# Side-chain swaps in a minibinder against PF2053

The target was the uncharacterized HTH-type transcriptional regulator PF2053 from *Pyrococcus furiosus*.

Target sequence: MRRMDKVDLQLIKILSQNSRLTYRELAEMLGTTRQRVARKVDKLKKLGIIRKFTIIPNLEKLNYMYAILLIKVKATENIYQVAKVLKDHEDVKILELGVGKYNIIAHVLVPKDIKKAQEKVNDVIKEINGIEDLEVEFVSDIPKFELL

Starting binder sequence: NEVEEEKAAELIAKYLALAQFFKTKGDEGKLRRKSEKLSALLDEYHRRYDSDRWKAIIDAGTAFLRSIQ

The predicted pose of the binder on its target:
Amino acid sequence: MRRMDKVDLQLIKILSQNSRLTYRELAEMLGTTRQRVARKVDKLKKLGIIRKFTIIPNLEKLNYMYAILLIKVKATENIYQVAKVLKDHEDVKILELGVGKYNIIAHVLVPKDIKKAQEKVNDVIKEINGIEDLEVEFVSDIPKFELL
Amino acid sequence: NEVEEEKAAELIAKYLALAQFFKTKGDEGKLRRKSEKLSALLDEYHRRYDSDRWKAIIDAGTAFLRSIQ
Repeated sequence: MRRMDKVDLQLIKILSQNSRLTYRELAEMLGTTRQRVARKVDKLKKLGIIRKFTIIPNLEKLNYMYAILLIKVKATENIYQVAKVLKDHEDVKILELGVGKYNIIAHVLVPKDIKKAQEKVNDVIKEINGIEDLEVEFVSDIPKFELL
Repeated sequence: NEVEEEKAAELIAKYLALAQFFKTKGDEGKLRRKSEKLSALLDEYHRRYDSDRWKAIIDAGTAFLRSIQ
């Protein structure tokens, strides 16, 4: 069954705010049973709607930031081949494909030390070929982070 | 103030990274444009700030510009 019901959507919204709630607590909030919650979570994982359970760390307190690479791939290049190089790079944490002036956006995890950050950006950039244009933005603060 | 100085240093780091990239790719037009911006940012930085807080990246930017003369 690919279709989500109303309770599935409510479950996802609750989990997007706090995924450490127990299945018993979730069941109470949704007016259902713990067992039904467990089956719904398993269904949503198998359907790929829930990709993974993780945390949102405070990167600044860990002395990290993102360097955002805005990449225009040459029209003669296969964008998916360029994206694969970036996807496989351990320091590229978010990779986005789109259309517009730039077709690839990569978020590279870098140290807050700006000289080391600049060096890391260069290390990542030199692994990619077929770039027509590039912009770099350092993002030292993320005041809001919500996915849903 | 310190926030403005940090943002100025981040801009210098950005344009240094871009200039180094286009030098490596042999794109002389973009290298020139990014290097000119880097130079202007370093000149303005030295006019407005008198601290060693960001010396490593300021020195790296200056050294890069000398290397392409």

All structures and outcomes described here were computed from predictions of the binding interface, not measured.

## E6I+A60E

Bearing E6I+A60E, the binder was predicted to bind less strongly than the starting sequence, which served as the initial working design. The swaps replaced an acid on its first helix with a branched hydrophobic residue and added an acid to its third. Neither sequence could be placed reliably on the target, so contacts offered no explanation.

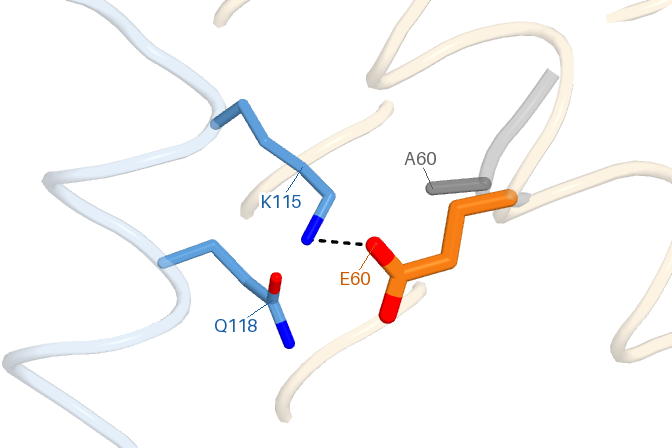
A60E is shown with target Lys115 and Gln118, with the old side chain in gray, the new one in orange and target residues in blue. Throughout, dashed lines are the polar contacts of just the one model drawn; the text goes by what most predictions agree on, which may be fewer bonds.

## V3E+E6R

Predicted affinity for the V3E+E6R design stayed about the same. The binder's first helix gained an acid at position 3 and reversed its charge at position 6. The binding mode remained uncertain, and the pair was not kept.

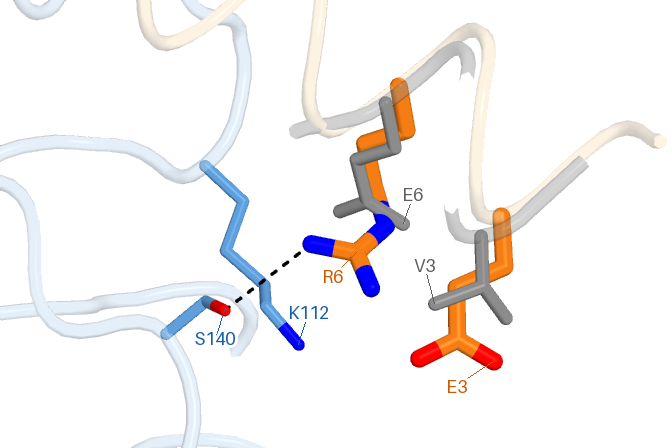
V3E+E6R is shown with target Lys112 and Ser140.

## L18F

Versus the working design, the L18F variant was predicted to be the weaker binder. Phenylalanine kept this first-helix position hydrophobic but introduced a larger, rigid ring. Its shape may have been harder to accommodate, although no dependable model of the complex supported that inference.

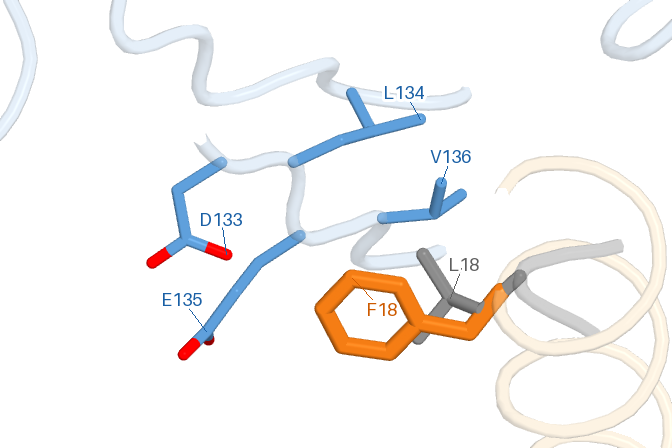
L18F is shown with target Asp133, Leu134, Glu135 and Val136.

## L16Y

For the L16Y design, computed binding was weaker than that of the working design. An aliphatic side chain on the binder's first helix became a bulkier ring with a polar hydroxyl. With the binder's placement unresolved, the cause remained open.

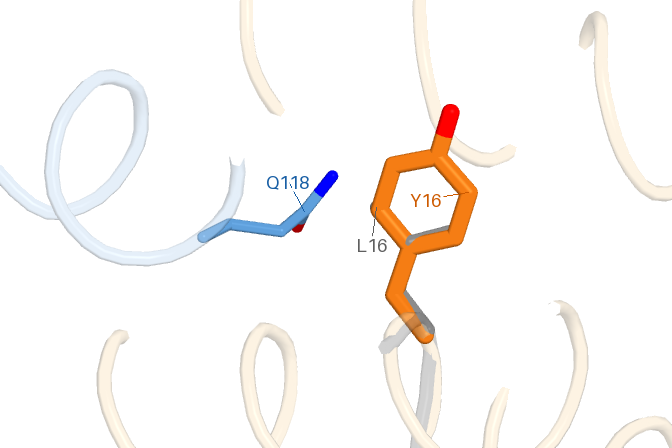
L16Y is shown with target Gln118.

## Q20L+F21L

As a result of Q20L+F21L, predicted affinity was lost. The binder gave up a hydrogen-bonding amide and an aromatic ring at adjacent first-helix positions. Either could have mattered, but the swaps came together and the complex was too uncertain to interpret.

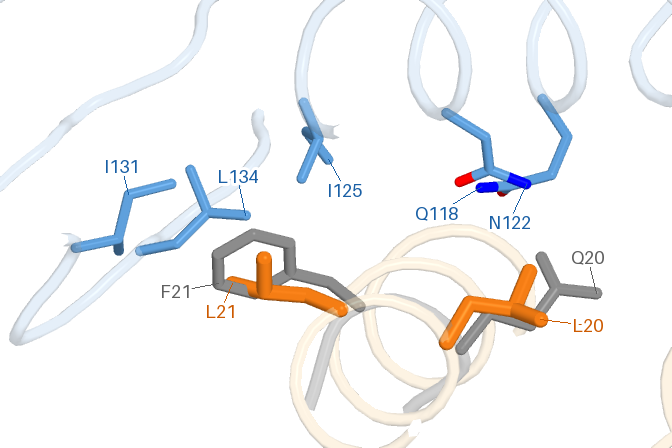
Q20L+F21L is shown with target Gln118, Asn122, Ile125, Ile131 and Leu134.

## F22N

Carrying F22N, the binder was expected to hold the target less strongly. Asparagine is small, polar and a poor helix former, so it may have cost the first helix packing or stability. No trustworthy contacts were available to check this.

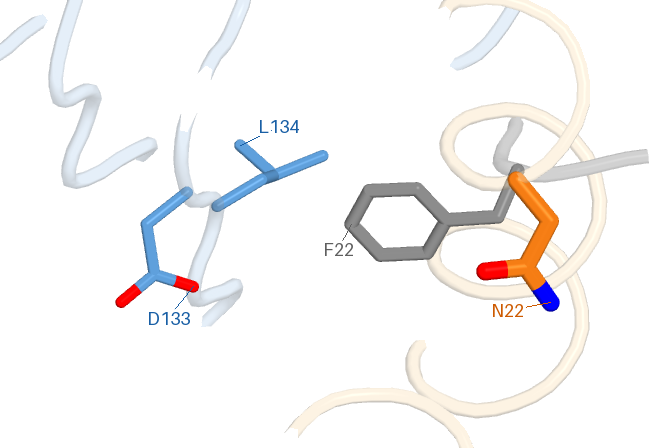
F22N is shown with target Asp133 and Leu134.

## K14S

Modelled affinity for the K14S design was essentially unchanged. Replacing a long, positive side chain on the first helix with a short hydroxyl left the binder without a defined position on the target. Binder Lys14 was retained.

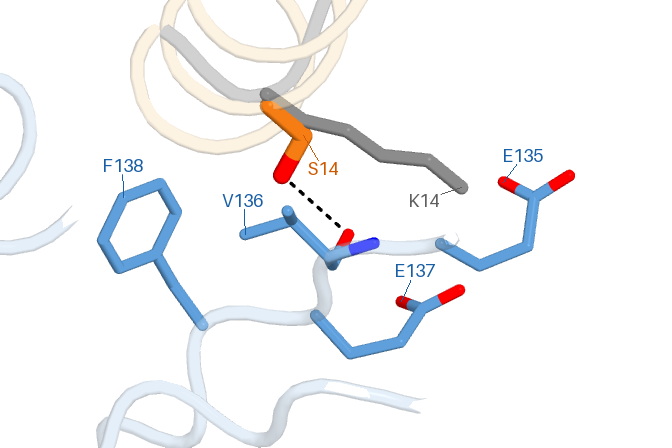
K14S is shown with target Glu135, Val136, Glu137 and Phe138.

## F22M+K34Y

Compared with the working design, F22M+K34Y gave the weaker predicted binder. A flexible thioether replaced a ring on the first helix, while a ring replaced a positive charge on the second. The uncertain complex did not reveal which swap was responsible.

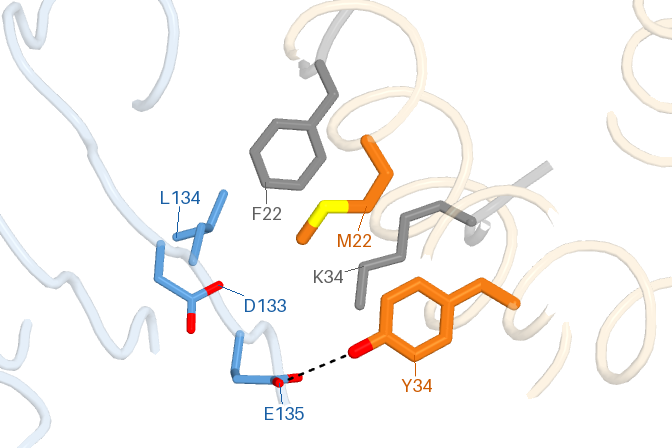
F22M+K34Y is shown with target Asp133, Leu134 and Glu135.

## K14N

When K14N was assessed, predicted binding fell below that of the working design. Serine had removed the same charge without a penalty, so charge loss alone was an unlikely cause. Asparagine may have suited the helix less well, but the binding geometry was again unresolved.

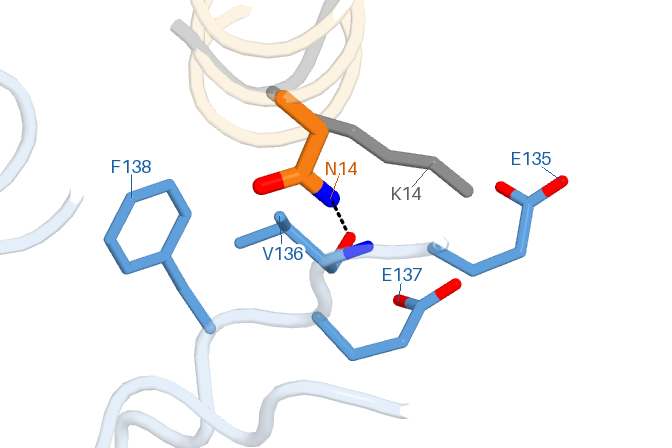
K14N is shown with target Glu135, Val136, Glu137 and Phe138.

## E6R+E10L

With E6R+E10L, a great deal of predicted affinity was gained, and the binder took up a well-defined position on the target. On its first helix, Arg6 hydrogen-bonded to the backbone of target Lys112 and lay against that residue and Ile114. Binder Leu10 nestled among target Met65, Ile114, Phe138 and Ser140.

This largely hydrophobic patch plausibly suited leucine much better than glutamate, whose charge is costly to bury. E6R had brought no gain alongside V3E, which hinted that Leu10 was important, but neither swap was tested alone. Both were carried forward in the new working design.

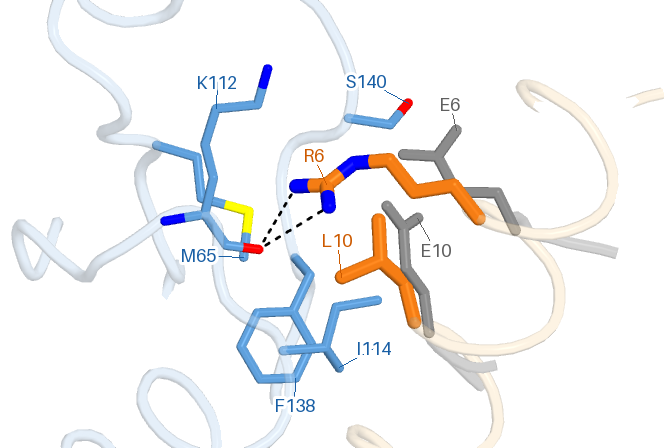
E6R+E10L is shown with target Met65, Lys112, Ile114, Phe138 and Ser140.

## W54Q

Bearing W54Q, the binder was predicted to bind slightly more strongly. Trp54, in a binder loop, had rested against target Ile114, whereas glutamine only grazed it. The reduced contact did not explain the gain, though it suggested that a large ring was unnecessary here. W54Q joined the working design.

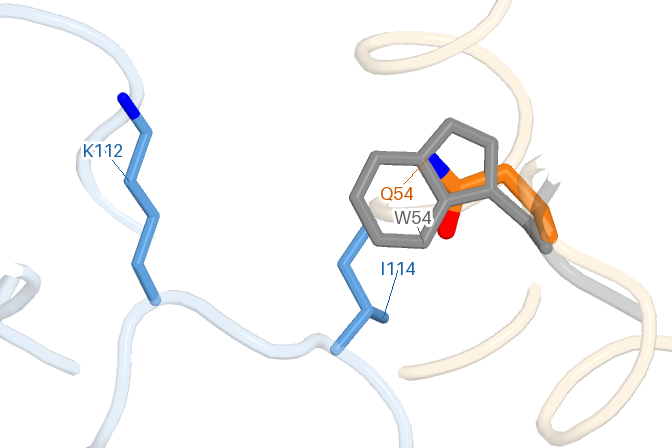
W54Q is shown with target Lys112 and Ile114.

## I57Y

Predicted affinity for the I57Y design dropped sharply. Ile57, on the binder's third helix, had fitted against target Ile114, Lys115 and Gln118. Tyrosine kept these partners and added a hydrogen bond to Gln118.

Elsewhere, however, binder Arg6, Ala13 and Ala56 lost their packing against target Ile114, Gln118 and Lys115, respectively, and the charge of Arg6 came close to that of target Lys112. The larger ring probably wedged the surfaces apart, at a cost that the added hydrogen bond could not repay.

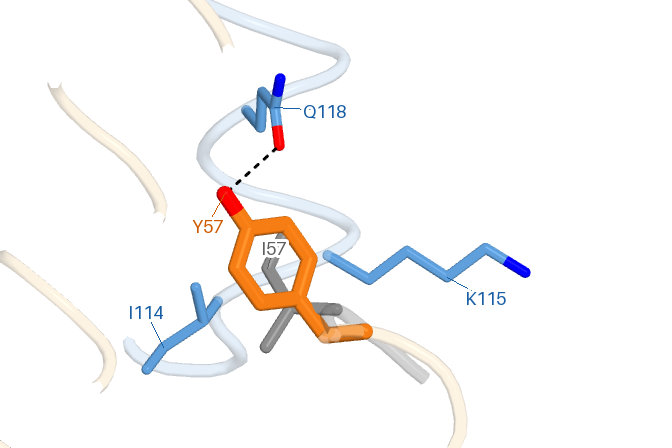
I57Y is shown with target Ile114, Lys115 and Gln118.

## L16T+K25Y

Versus the working design, L16T+K25Y was modelled as a far weaker binder. Binder Thr16 still touched target Gln118, as leucine had, and binder Tyr25 kept lysine's contact with target Glu132 while also reaching Lys74.

The surrounding contacts changed more. Target Gln118 lost its hydrogen bond with binder Gln20 and traded packing against binder Ala13 for a hydrogen bond to that residue's backbone. Binder Leu10 also parted from target Ser140. Threonine, which favors helices less than leucine does, may have disturbed this region, but its effect could not be separated from that of tyrosine.

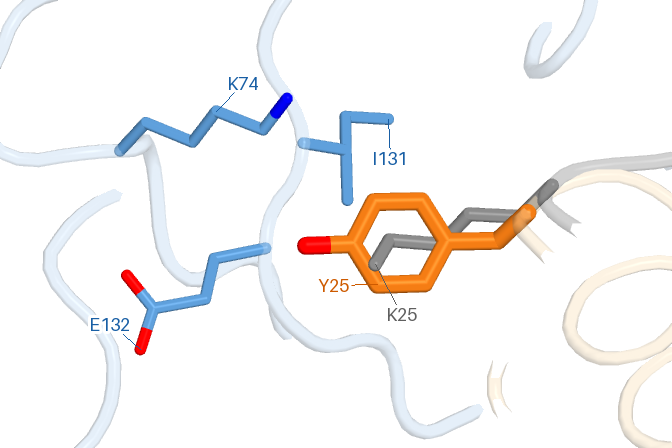
K25Y is shown with target Lys74, Ile131 and Glu132.

## T24R

For the T24R design, computed binding was slightly stronger than that of the working design. Thr24, on the binder's first helix, had made no consistent contact with the target. The longer arginine hydrogen-bonded to target Asn122 and lay along Lys126, whose nearby positive charge may have limited the benefit. The swap was carried forward.

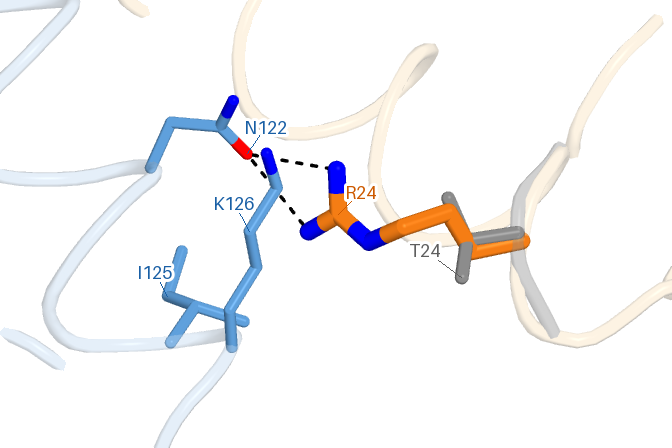
T24R is shown with target Asn122, Ile125 and Lys126.

## K14Y+R24D

As a result of K14Y+R24D, much predicted affinity was lost. Binder Lys14 had formed salt bridges with target Glu135 and Glu137 while lying across Val136 and Phe138. Tyrosine instead met target Gln118, Val121 and Phe138, hydrogen-bonding to Asn122 and the Gln118 backbone. Binder Asp24 kept none of arginine's contacts.

The whole binder shifted, and its Leu10 left target Met65 and Ser140 and met Gln118. Losing the salt bridges may have released it from the acidic strand, although either swap could have contributed.

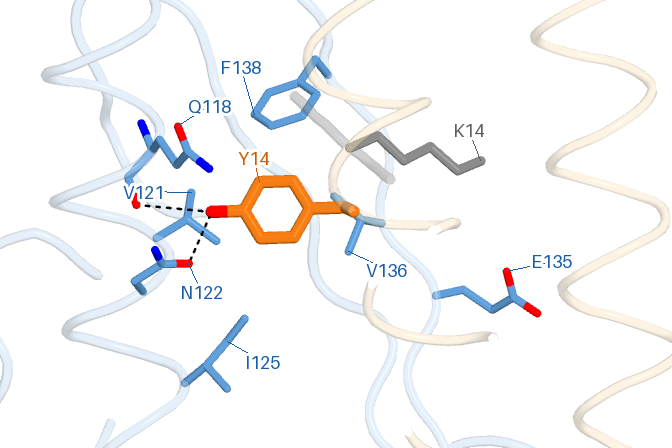
K14Y is shown with target residues including Gln118, Val121, Asn122, Glu135 and Phe138.

## L10W

Carrying L10W, the binder was expected to bind less strongly. Tryptophan retained leucine's contacts with target Met65, Ile114 and Phe138, lost Ser140, and reached Lys112 and Ala117. Meanwhile, binder Arg6 lost both its packing and its hydrogen bond with target Lys112. The bulky indole seemingly crowded out its neighbor, and a new hydrogen bond from binder Lys30 to the backbone of target Glu132 did not compensate.

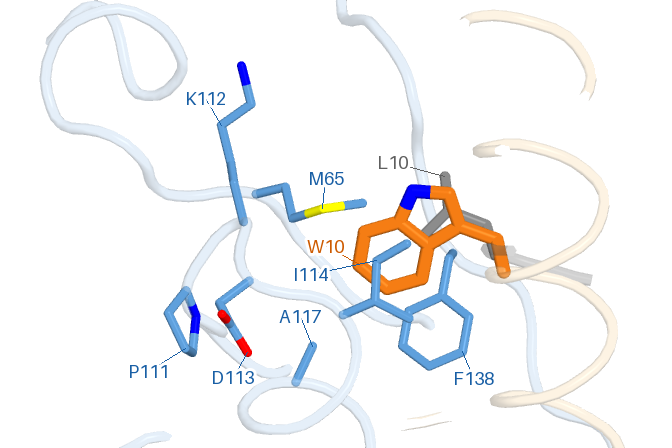
L10W is shown with target residues including Met65, Lys112, Ile114, Ala117 and Phe138.

## Q54H

Predicted affinity for the Q54H design stayed about the same. Histidine restored fuller contact between the binder loop and target Ile114, while binder Leu10 lost touch with target Ser140. Together with the tryptophan result, this suggested that packing from position 54 added little. Glutamine remained in the working design.

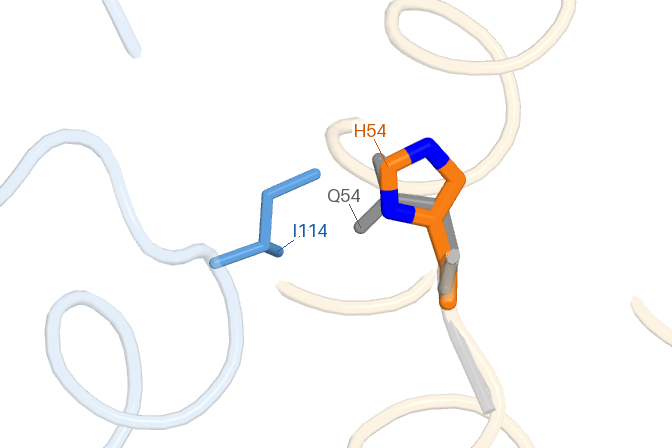
Q54H is shown with target Ile114.

## L18I

Against the working design, the L18I variant was predicted to be an about equally good binder. Binder Leu18 had covered target Leu134, Glu135 and Val136, whereas isoleucine missed Leu134. Target Glu135 switched its salt bridge from binder Lys14 to Lys34, and binder Phe22 gained contact with target Asp133. These small changes apparently balanced, and leucine was kept.

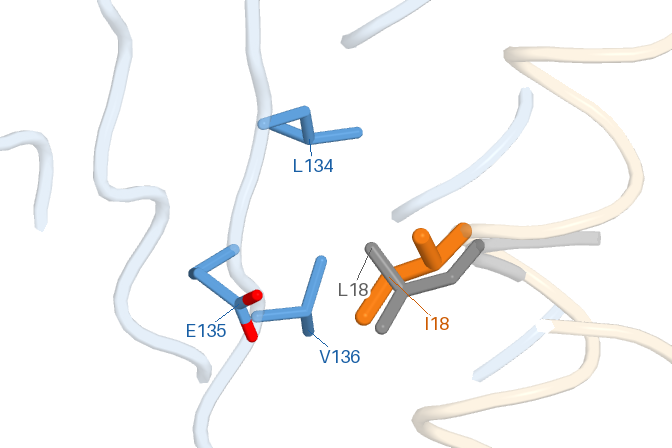
L18I is shown with target Leu134, Glu135 and Val136.

## The resulting design and the target's preferences

The best design overall carried E6R+E10L+T24R+W54Q and was predicted to bind far more strongly than the start, through a confidently modelled interface.

Final binder sequence: NEVEERKAALLIAKYLALAQFFKRKGDEGKLRRKSEKLSALLDEYHRRYDSDRQKAIIDAGTAFLRSIQ

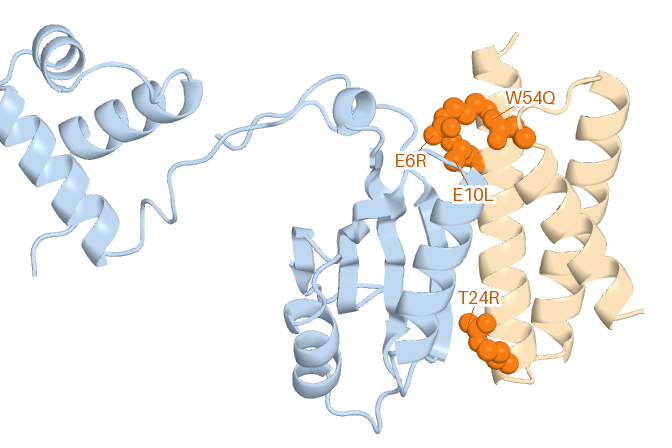
The whole final complex is shown with the target in pale blue, the binder in pale orange and the side chains that differ from the start as orange spheres.

The predictions favored a binder whose first helix carried most of the interface, spanning a target helix and the adjacent strand. The largest gain came from pairing leucine at binder position 10, against target Met65, Ile114 and Phe138, with arginine at position 6, reaching the target Lys112 backbone. Along the strand, the favored design used lysines at binder positions 14 and 30 to meet target acids, and either leucine or isoleucine served at position 18.

Toward the target helix, binder Leu16 and Gln20 engaged target Gln118, binder Phe21 covered target Ile125 and nearby Ile131 and Leu134, and arginine at position 24 added a little by reaching target Asn122. The binder's third helix fitted through compact hydrophobic residues, Ala56, Ile57 and Ala60, while a polar glutamine or histidine sufficed at loop position 54.

The predictions disfavored bulky rings at binder positions 10 and 57, where new contacts came at the expense of existing ones. They also disfavored the paired swaps that disturbed the contacts around target Gln118 or removed the positive side chains at binder positions 14 and 24. On less certain structural grounds, they argued against rings at binder positions 16 and 18 and against replacing Phe22.